# Fitting a minibinder to a SnoaL-like domain

The site on this SnoaL-like domain-containing protein mixes aromatic and aliphatic side chains with acids and bases. A binder has to cover the nonpolar surface while leaving the charges with partners or access to water.

Target sequence: MQNNSITEIQQQLEKYFDGLYFCDVDKLQDVFHSDATYINATDEPMLKLDMDTYFSIVEKRISPASQNQLRQDKVIAINLIHDQLAIVHVECVIEPKYFYDALTLVQKQGEWKIISKVIHYQLLAD

Starting minibinder, 64 residues: QIRFEFDESKLSREGFLEALRARRKFKRSSSPEDKELARAYRALIDAFIDAFAESGDNDFLNIN

Structure prediction before any mutation:
Amino acid sequence: MQNNSITEIQQQLEKYFDGLYFCDVDKLQDVFHSDATYINATDEPMLKLDMDTYFSIVEKRISPASQNQLRQDKVIAINLIHDQLAIVHVECVIEPKYFYDALTLVQKQGEWKIISKVIHYQLLAD
Amino acid sequence: QIRFEFDESKLSREGFLEALRARRKFKRSSSPEDKELARAYRALIDAFIDAFAESGDNDFLNIN
């Protein structure tokens, strides 16, 4: 049970990282629940996005891939709660920012989806 | 049909966040007038996104 759920979550996280790196909104739409929220916890005032606005921004962003940025995706922790809920810590780089992601995933109809994304970022050191 | 004109003097993080908050407020309502306002704010938000992208100043929109 738990091993299958972790493997499924890891597959969703790879799609998530690919979606970010390539600005692939189709992949991101497969990973995010339609009711999900994005929150930037670093900047003031806090930026809170619903999914249609979040995807619109990602679609217009210059992709890390187009700039040949080094991929630095990391899965730090996956904590399962009753095979229906997961608390996930991942990190990635979209230059010049280093992102720490607090993700909440839920399983709906056999699919794991992100329902909450709260991020903190730091500027990369010289 | 309600349509907001994009004003370049309002190309700012504050203006963008205000548009987001306004759309969220009106999107919750069942009123036809408020739903039309929510659609108008959606168009304004898209204009902000396009303007940030075109300006070459992608720092605000460089999100993960």

All structures here are modelled, and the effects on binding are computed from them rather than measured. Each variant is made from the template, the best design so far, and compared with it. Residues belong to the binder unless marked as the target's.

1. Arg24 in helix 1 hydrogen-bonds to the backbone of target Lys48, and Ala53 in helix 2 grazes target Lys60. What do R24N and A53R do? Prediction: The variant ranks worse. Arg53 bonds to the backbone of target Lys60, but Asn24 only brushes target Asp50. Asparagine may be too short to replace arginine, though either substitution could be responsible.

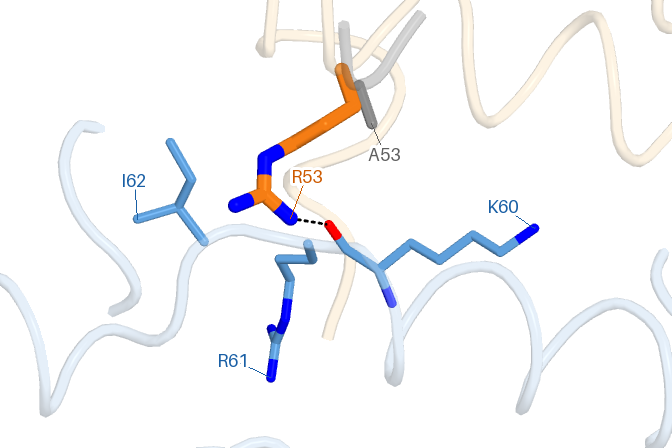
A53R beside target Lys60, Arg61 and Ile62, with the old side chain gray, the new one orange and target residues blue. In every panel, a dashed line is a polar contact in that particular model; a bond that most other predictions lack is treated as absent in the text.

2. In helix 1, Leu17 rests on target Pro45 and Leu47, and Leu20 on target Leu49 and Thr53. How do L17F and L20K fare? Prediction: They are expected to hurt binding. Phe17 keeps the same partners, while Lys20 exchanges its packing for a hydrogen bond to the backbone of target Lys48. A charge probably suits this largely nonpolar patch poorly.

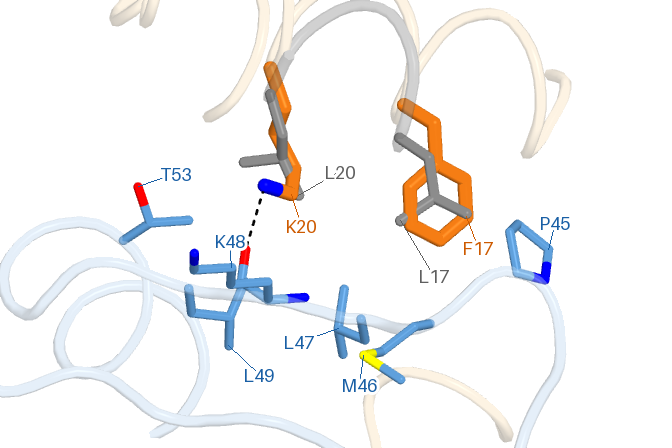
L17F and L20K with target Pro45, Leu47, Lys48, Leu49 and Thr53.

3. In the C-terminal loop, Leu61 touches target Ile57, and Ile63 nestles against target Tyr38, Tyr54 and Ile57. What follows from L61D and I63K? Prediction: Computed affinity is lower. Asp61 forms a salt bridge with target Arg61, but Lys63 makes only glancing contacts. The ion pair apparently cannot repay the lost hydrophobic packing.

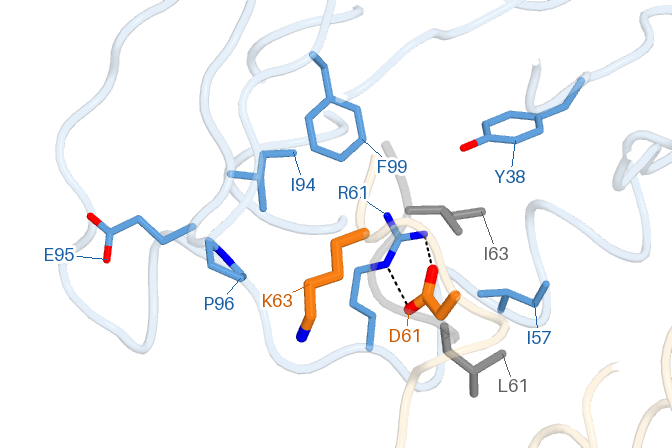
L61D and I63K with target Tyr38, Ile57, Arg61 and Phe99.

4. Terminal Asn64 touches target Leu20 and Phe99 and hydrogen-bonds to target Asp101, while Ala53 scarcely reaches the target. What about A53F with N64P? Prediction: The pair is predicted to improve binding and joins the template. Phe53 lies against target Lys60 and Arg61. Pro64 contacts target Tyr38, Phe99, Asp101, Lys117 and Ile119, keeping its backbone bonds to target Tyr54 and Lys117. Either ring could help by burying more surface.

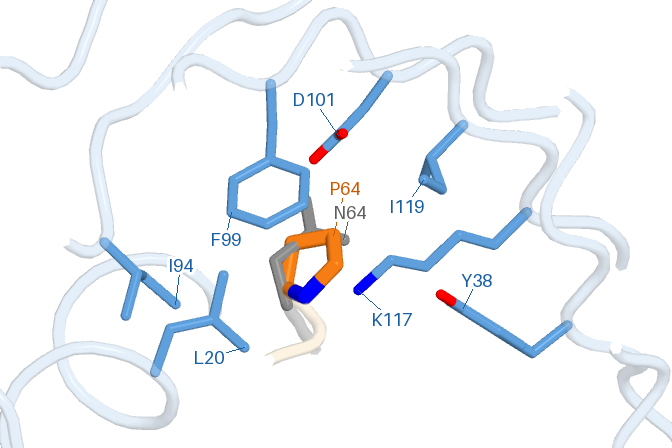
N64P among target Tyr38, Phe99, Asp101, Lys117 and Ile119.

5. In helix 2, Asp46 hydrogen-bonds to target Ser56, and Ile49 leans on target Ile57. How do D46E and I49Y compare? Prediction: The variant ranks far worse. Glu46 loses the hydrogen bond. Tyr49 engages target Ile57 and Lys60, but Phe53 loses its packing, suggesting that the bulky tyrosine displaces its neighbour.

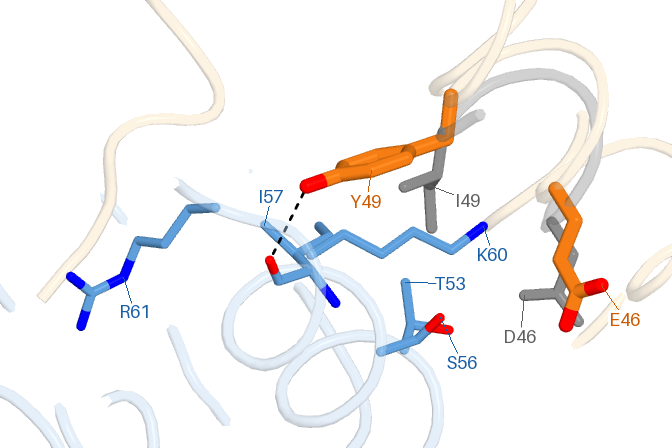
D46E and I49Y with target Ser56, Ile57, Lys60 and Arg61.

6. Ala47 in helix 2 has no lasting target contact, and Pro64 sits against target Tyr38 and Phe99. What happens with A47R and the reversion P64N? Prediction: The rank is about the same, and the template stays. Arg47 finds no partner, and Asn64 recovers its original contacts. This hints that Phe53 supplied much of the gain in variant 4.

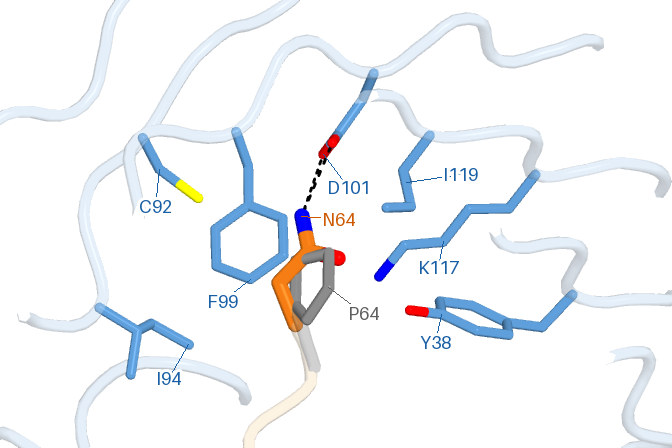
P64N among target Tyr38, Phe99, Asp101 and Lys117.

7. Leu20 covers target Leu49 and Thr53, and Lys27, further along helix 1, pairs with target Asp50. What comes of L20F and K27R? Prediction: Modelled affinity is much lower. Phe20 spreads onto target Lys48 and Asp50, and Arg27 adds a salt bridge to target Asp52. These contacts do not explain the drop, though the ring may be too large here.

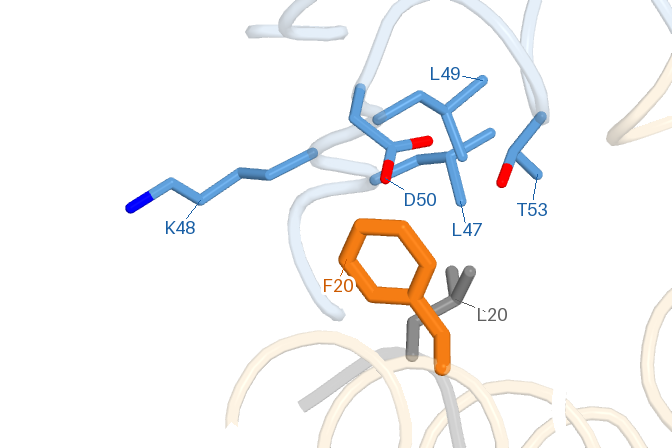
L20F with target Lys48, Leu49, Asp50 and Thr53.

8. With Leu20 on target Leu49 and Phe53 on target Lys60 and Arg61, what do L20T and F53D bring? Prediction: They are expected to hurt binding greatly. Both new side chains merely skim the target, and Arg23 loses its salt bridge to target Asp50. Small polar groups probably cannot cover these surfaces.

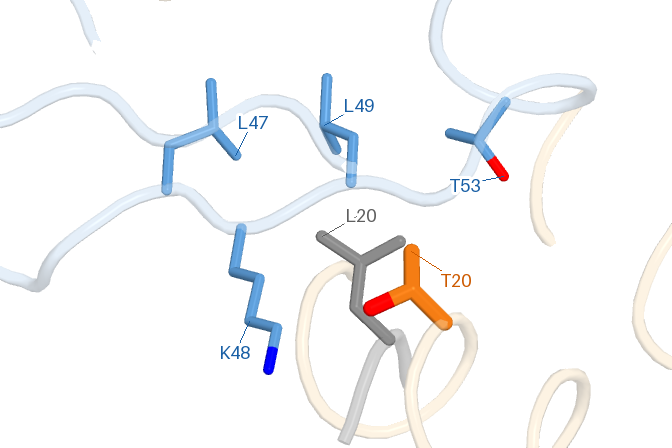
L20T with target Lys48, Leu49 and Thr53.

9. In helix 1, Leu17 touches target Pro45 and Leu47, and Arg23 forms salt bridges with target Asp50 and Asp52. Where do L17V and R23G rank? Prediction: About level with the template, which is retained. Val17 keeps only target Pro45, and Gly23 has no steady partner. Fresh packing by Arg13, Glu14 and Phe16 may offset the losses.

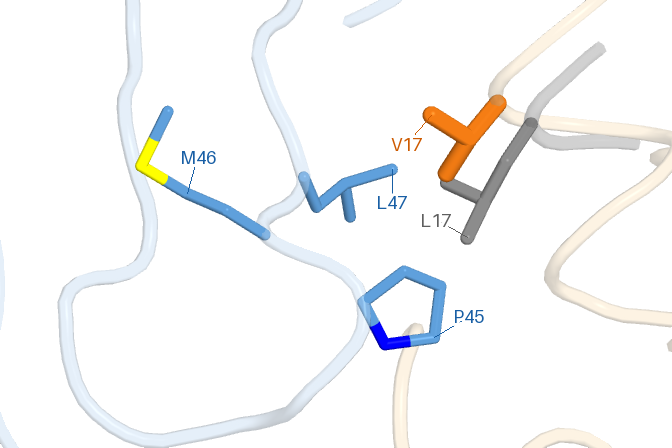
L17V beside target Pro45, Met46 and Leu47.

10. Ile63 lies on target Tyr38, Tyr54 and Ile57, while Pro64 reaches target Phe99 and Lys117. What is the effect of I63L and P64I? Prediction: They are predicted to impair binding. Leu63 moves to target Ile94 and Phe99, and Ile64 takes over the vacated patch. The shift removes backbone hydrogen bonds to target Tyr54, Arg61 and Lys117, a likely cost.

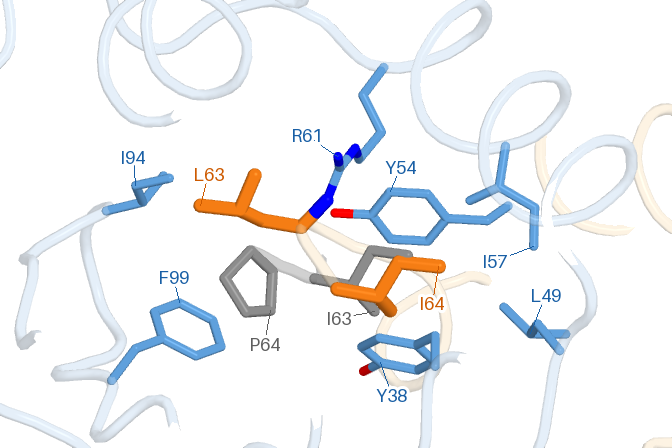
I63L and P64I with target Tyr38, Tyr54, Ile57, Ile94 and Phe99.

11. Asp46 bonds to target Ser56, and Ile49 meets target Ile57. How does the design respond to D46I and I49V? Prediction: Computed affinity is essentially unchanged, so the template stands. Ile46 gives up the hydrogen bond, while Val49 still reaches target Ile57. A smaller branched side chain seems adequate at position 49.

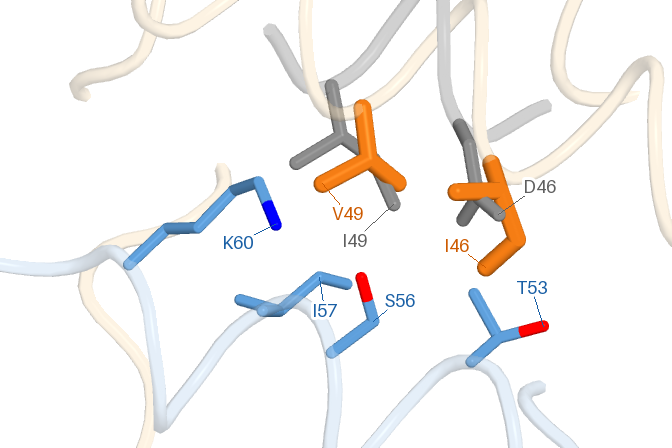
D46I and I49V with target Thr53, Ser56, Ile57 and Lys60.

12. Loop residue Lys10 has no regular target partner. Arg42 in helix 2 forms a salt bridge with target Asp52 and hydrogen-bonds to target Thr53. What do K10R and R42F do? Prediction: The variant ranks better and becomes the template. Arg10 stays unengaged, Phe42 rests on target Asp52, Ile45 meets target Thr53, and the Asp46 backbone bonds to target Lys60. Helix 2 may seat more snugly, although neither substitution is tested alone.

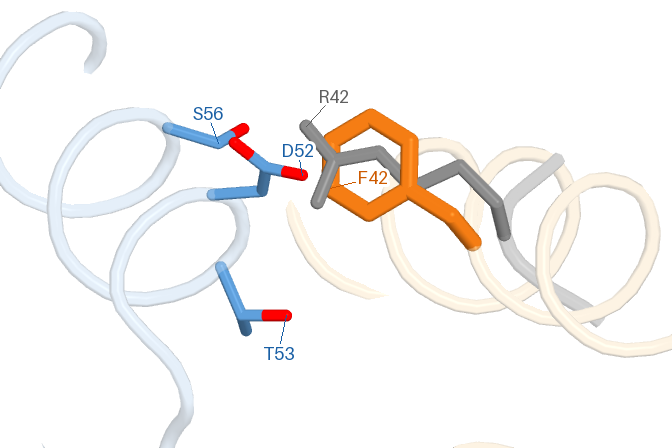
R42F beside target Asp52, Thr53 and Ser56.

13. Arg39 in helix 2 lacks a stable target contact, whereas loop residue Asn62 bonds to the backbone of target Ile94 and Glu95. What results from R39E and N62I? Prediction: Little change in binding is expected, and neither is kept. Glu39 remains unpartnered. Ile62 lies against target Ile94 and Lys97 and retains its backbone bond to the latter, so packing may replace the lost side-chain bonds.

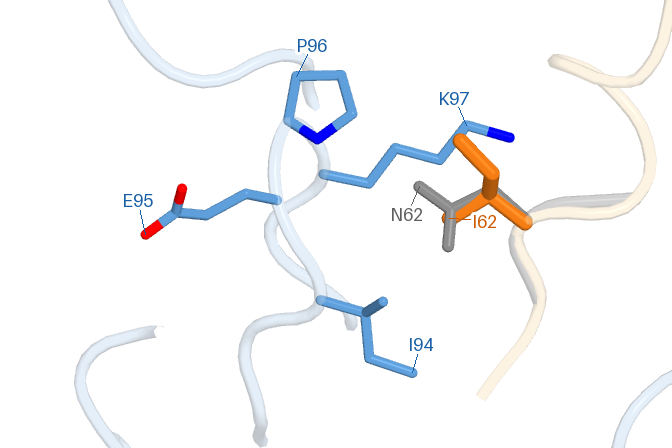
N62I along target Ile94, Glu95, Pro96 and Lys97.

14. In the C-terminal loop, Phe60 brushes target Leu47 and Lys97, and Pro64 fits against target Phe99, Asp101 and Lys117. How do F60Y and P64R fare? Prediction: They are predicted to impair binding severely. Tyr60 stays peripheral. Arg64 pairs with target Asp101 but comes close to target Lys117, where repulsion and charge burial may outweigh the salt bridge.

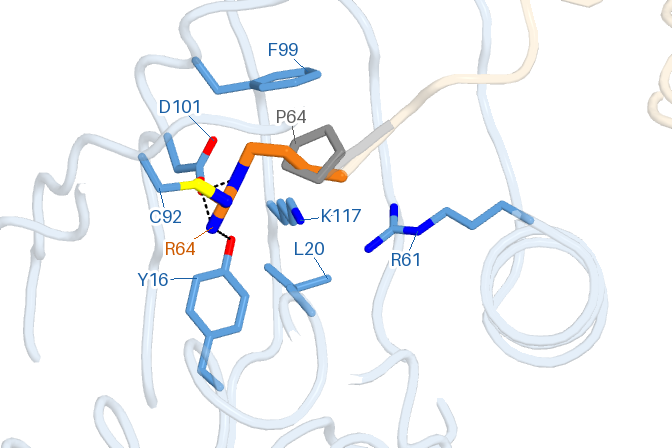
P64R among target Leu20, Cys92, Phe99, Asp101 and Lys117.

15. Arg24 bonds to the backbone of target Lys48, and Asn62 to that of target Ile94 and Glu95. What if R24D accompanies N62I? Prediction: Modelled affinity is far lower. Ile62 behaves as in variant 13, while Asp24 loses the hydrogen bond and sits near target Asp50. Since N62I was tolerated earlier, R24D is the likely cause, plausibly through like-charge repulsion.

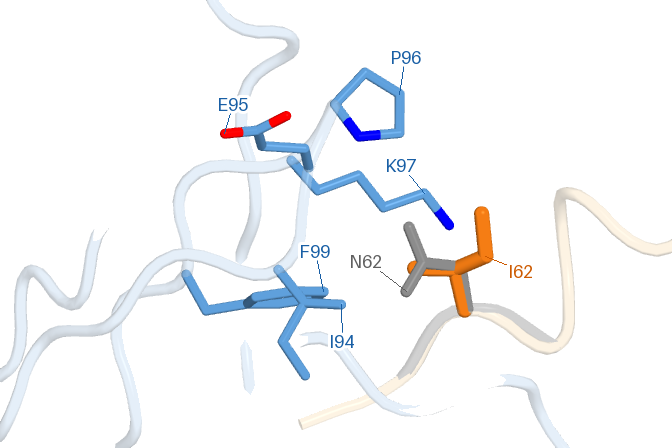
N62I with target Ile94, Glu95, Lys97 and Phe99.

16. Arg23 pairs with target Asp50 and Asp52, and Ile63 contacts target Tyr38, Tyr54 and Ile57. What about R23Y with I63L? Prediction: This variant ranks worse. Leu63 preserves the isoleucine's contacts this time. Tyr23 touches target Asp50 and hydrogen-bonds to target Asp52, but a neutral ring may suit these acids less well.

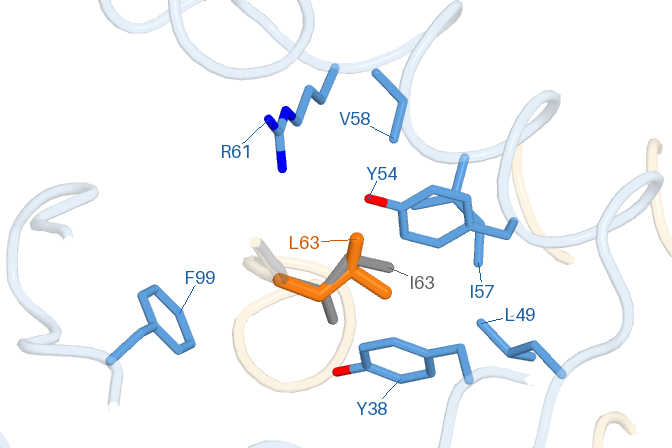
I63L with target Tyr38, Tyr54, Ile57 and Arg61.

17. Phe4 in the N-terminal loop makes no persistent target contact, and Arg23 bridges target Asp50 and Asp52. What follows from F4L and R23Y? Prediction: They are expected to hurt binding. Leu4 stays unengaged and Tyr23 repeats its contacts, pointing to tyrosine as the shared liability. Because glycine was tolerated in variant 9, ring bulk beside the acids may matter more than lost charge.

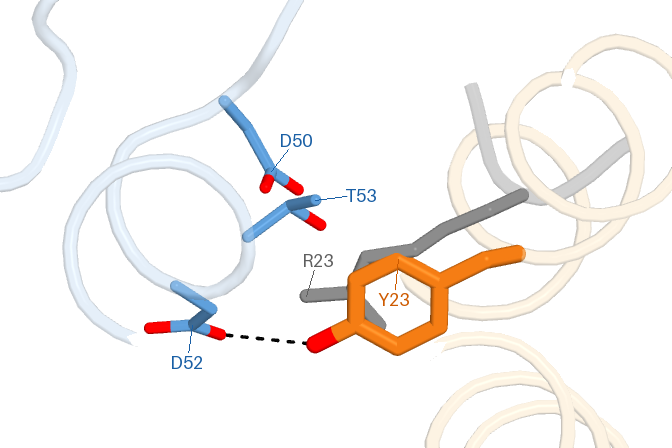
R23Y beside target Asp50, Asp52 and Thr53.

The best design is variant 12, which carries K10R, R42F, A53F and N64P. It ranks far better than the start, and its interface is predicted with confidence.

Final sequence: QIRFEFDESRLSREGFLEALRARRKFKRSSSPEDKELARAYFALIDAFIDAFFESGDNDFLNIP

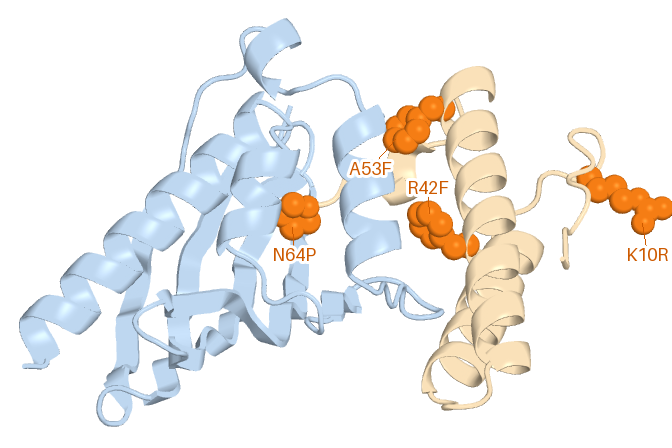
The final complex, with the target pale blue, the binder pale orange and side chains that differ from the start as orange spheres.

In helix 1, the predictions favor Leu20 against target Leu49 and a long, basic Arg24 at the backbone of target Lys48, with Arg23 and Lys27 facing the nearby acids. In helix 2, they favor Phe42 on target Asp52, a compact isoleucine or valine at 49 on target Ile57, and Phe53 across target Lys60 and Arg61. In the tail, they favor aliphatic Ile63 against target Tyr38 and Tyr54, followed by proline or asparagine at 64, which preserves the backbone hydrogen bonds.

Because substitutions came in pairs, the warnings are inferences. The predictions disfavor aromatic or polar residues at 20, tyrosine at 23 or 49, an acid at 24 or 53, positive charge at 63 or 64, and changes that shift the tail out of register.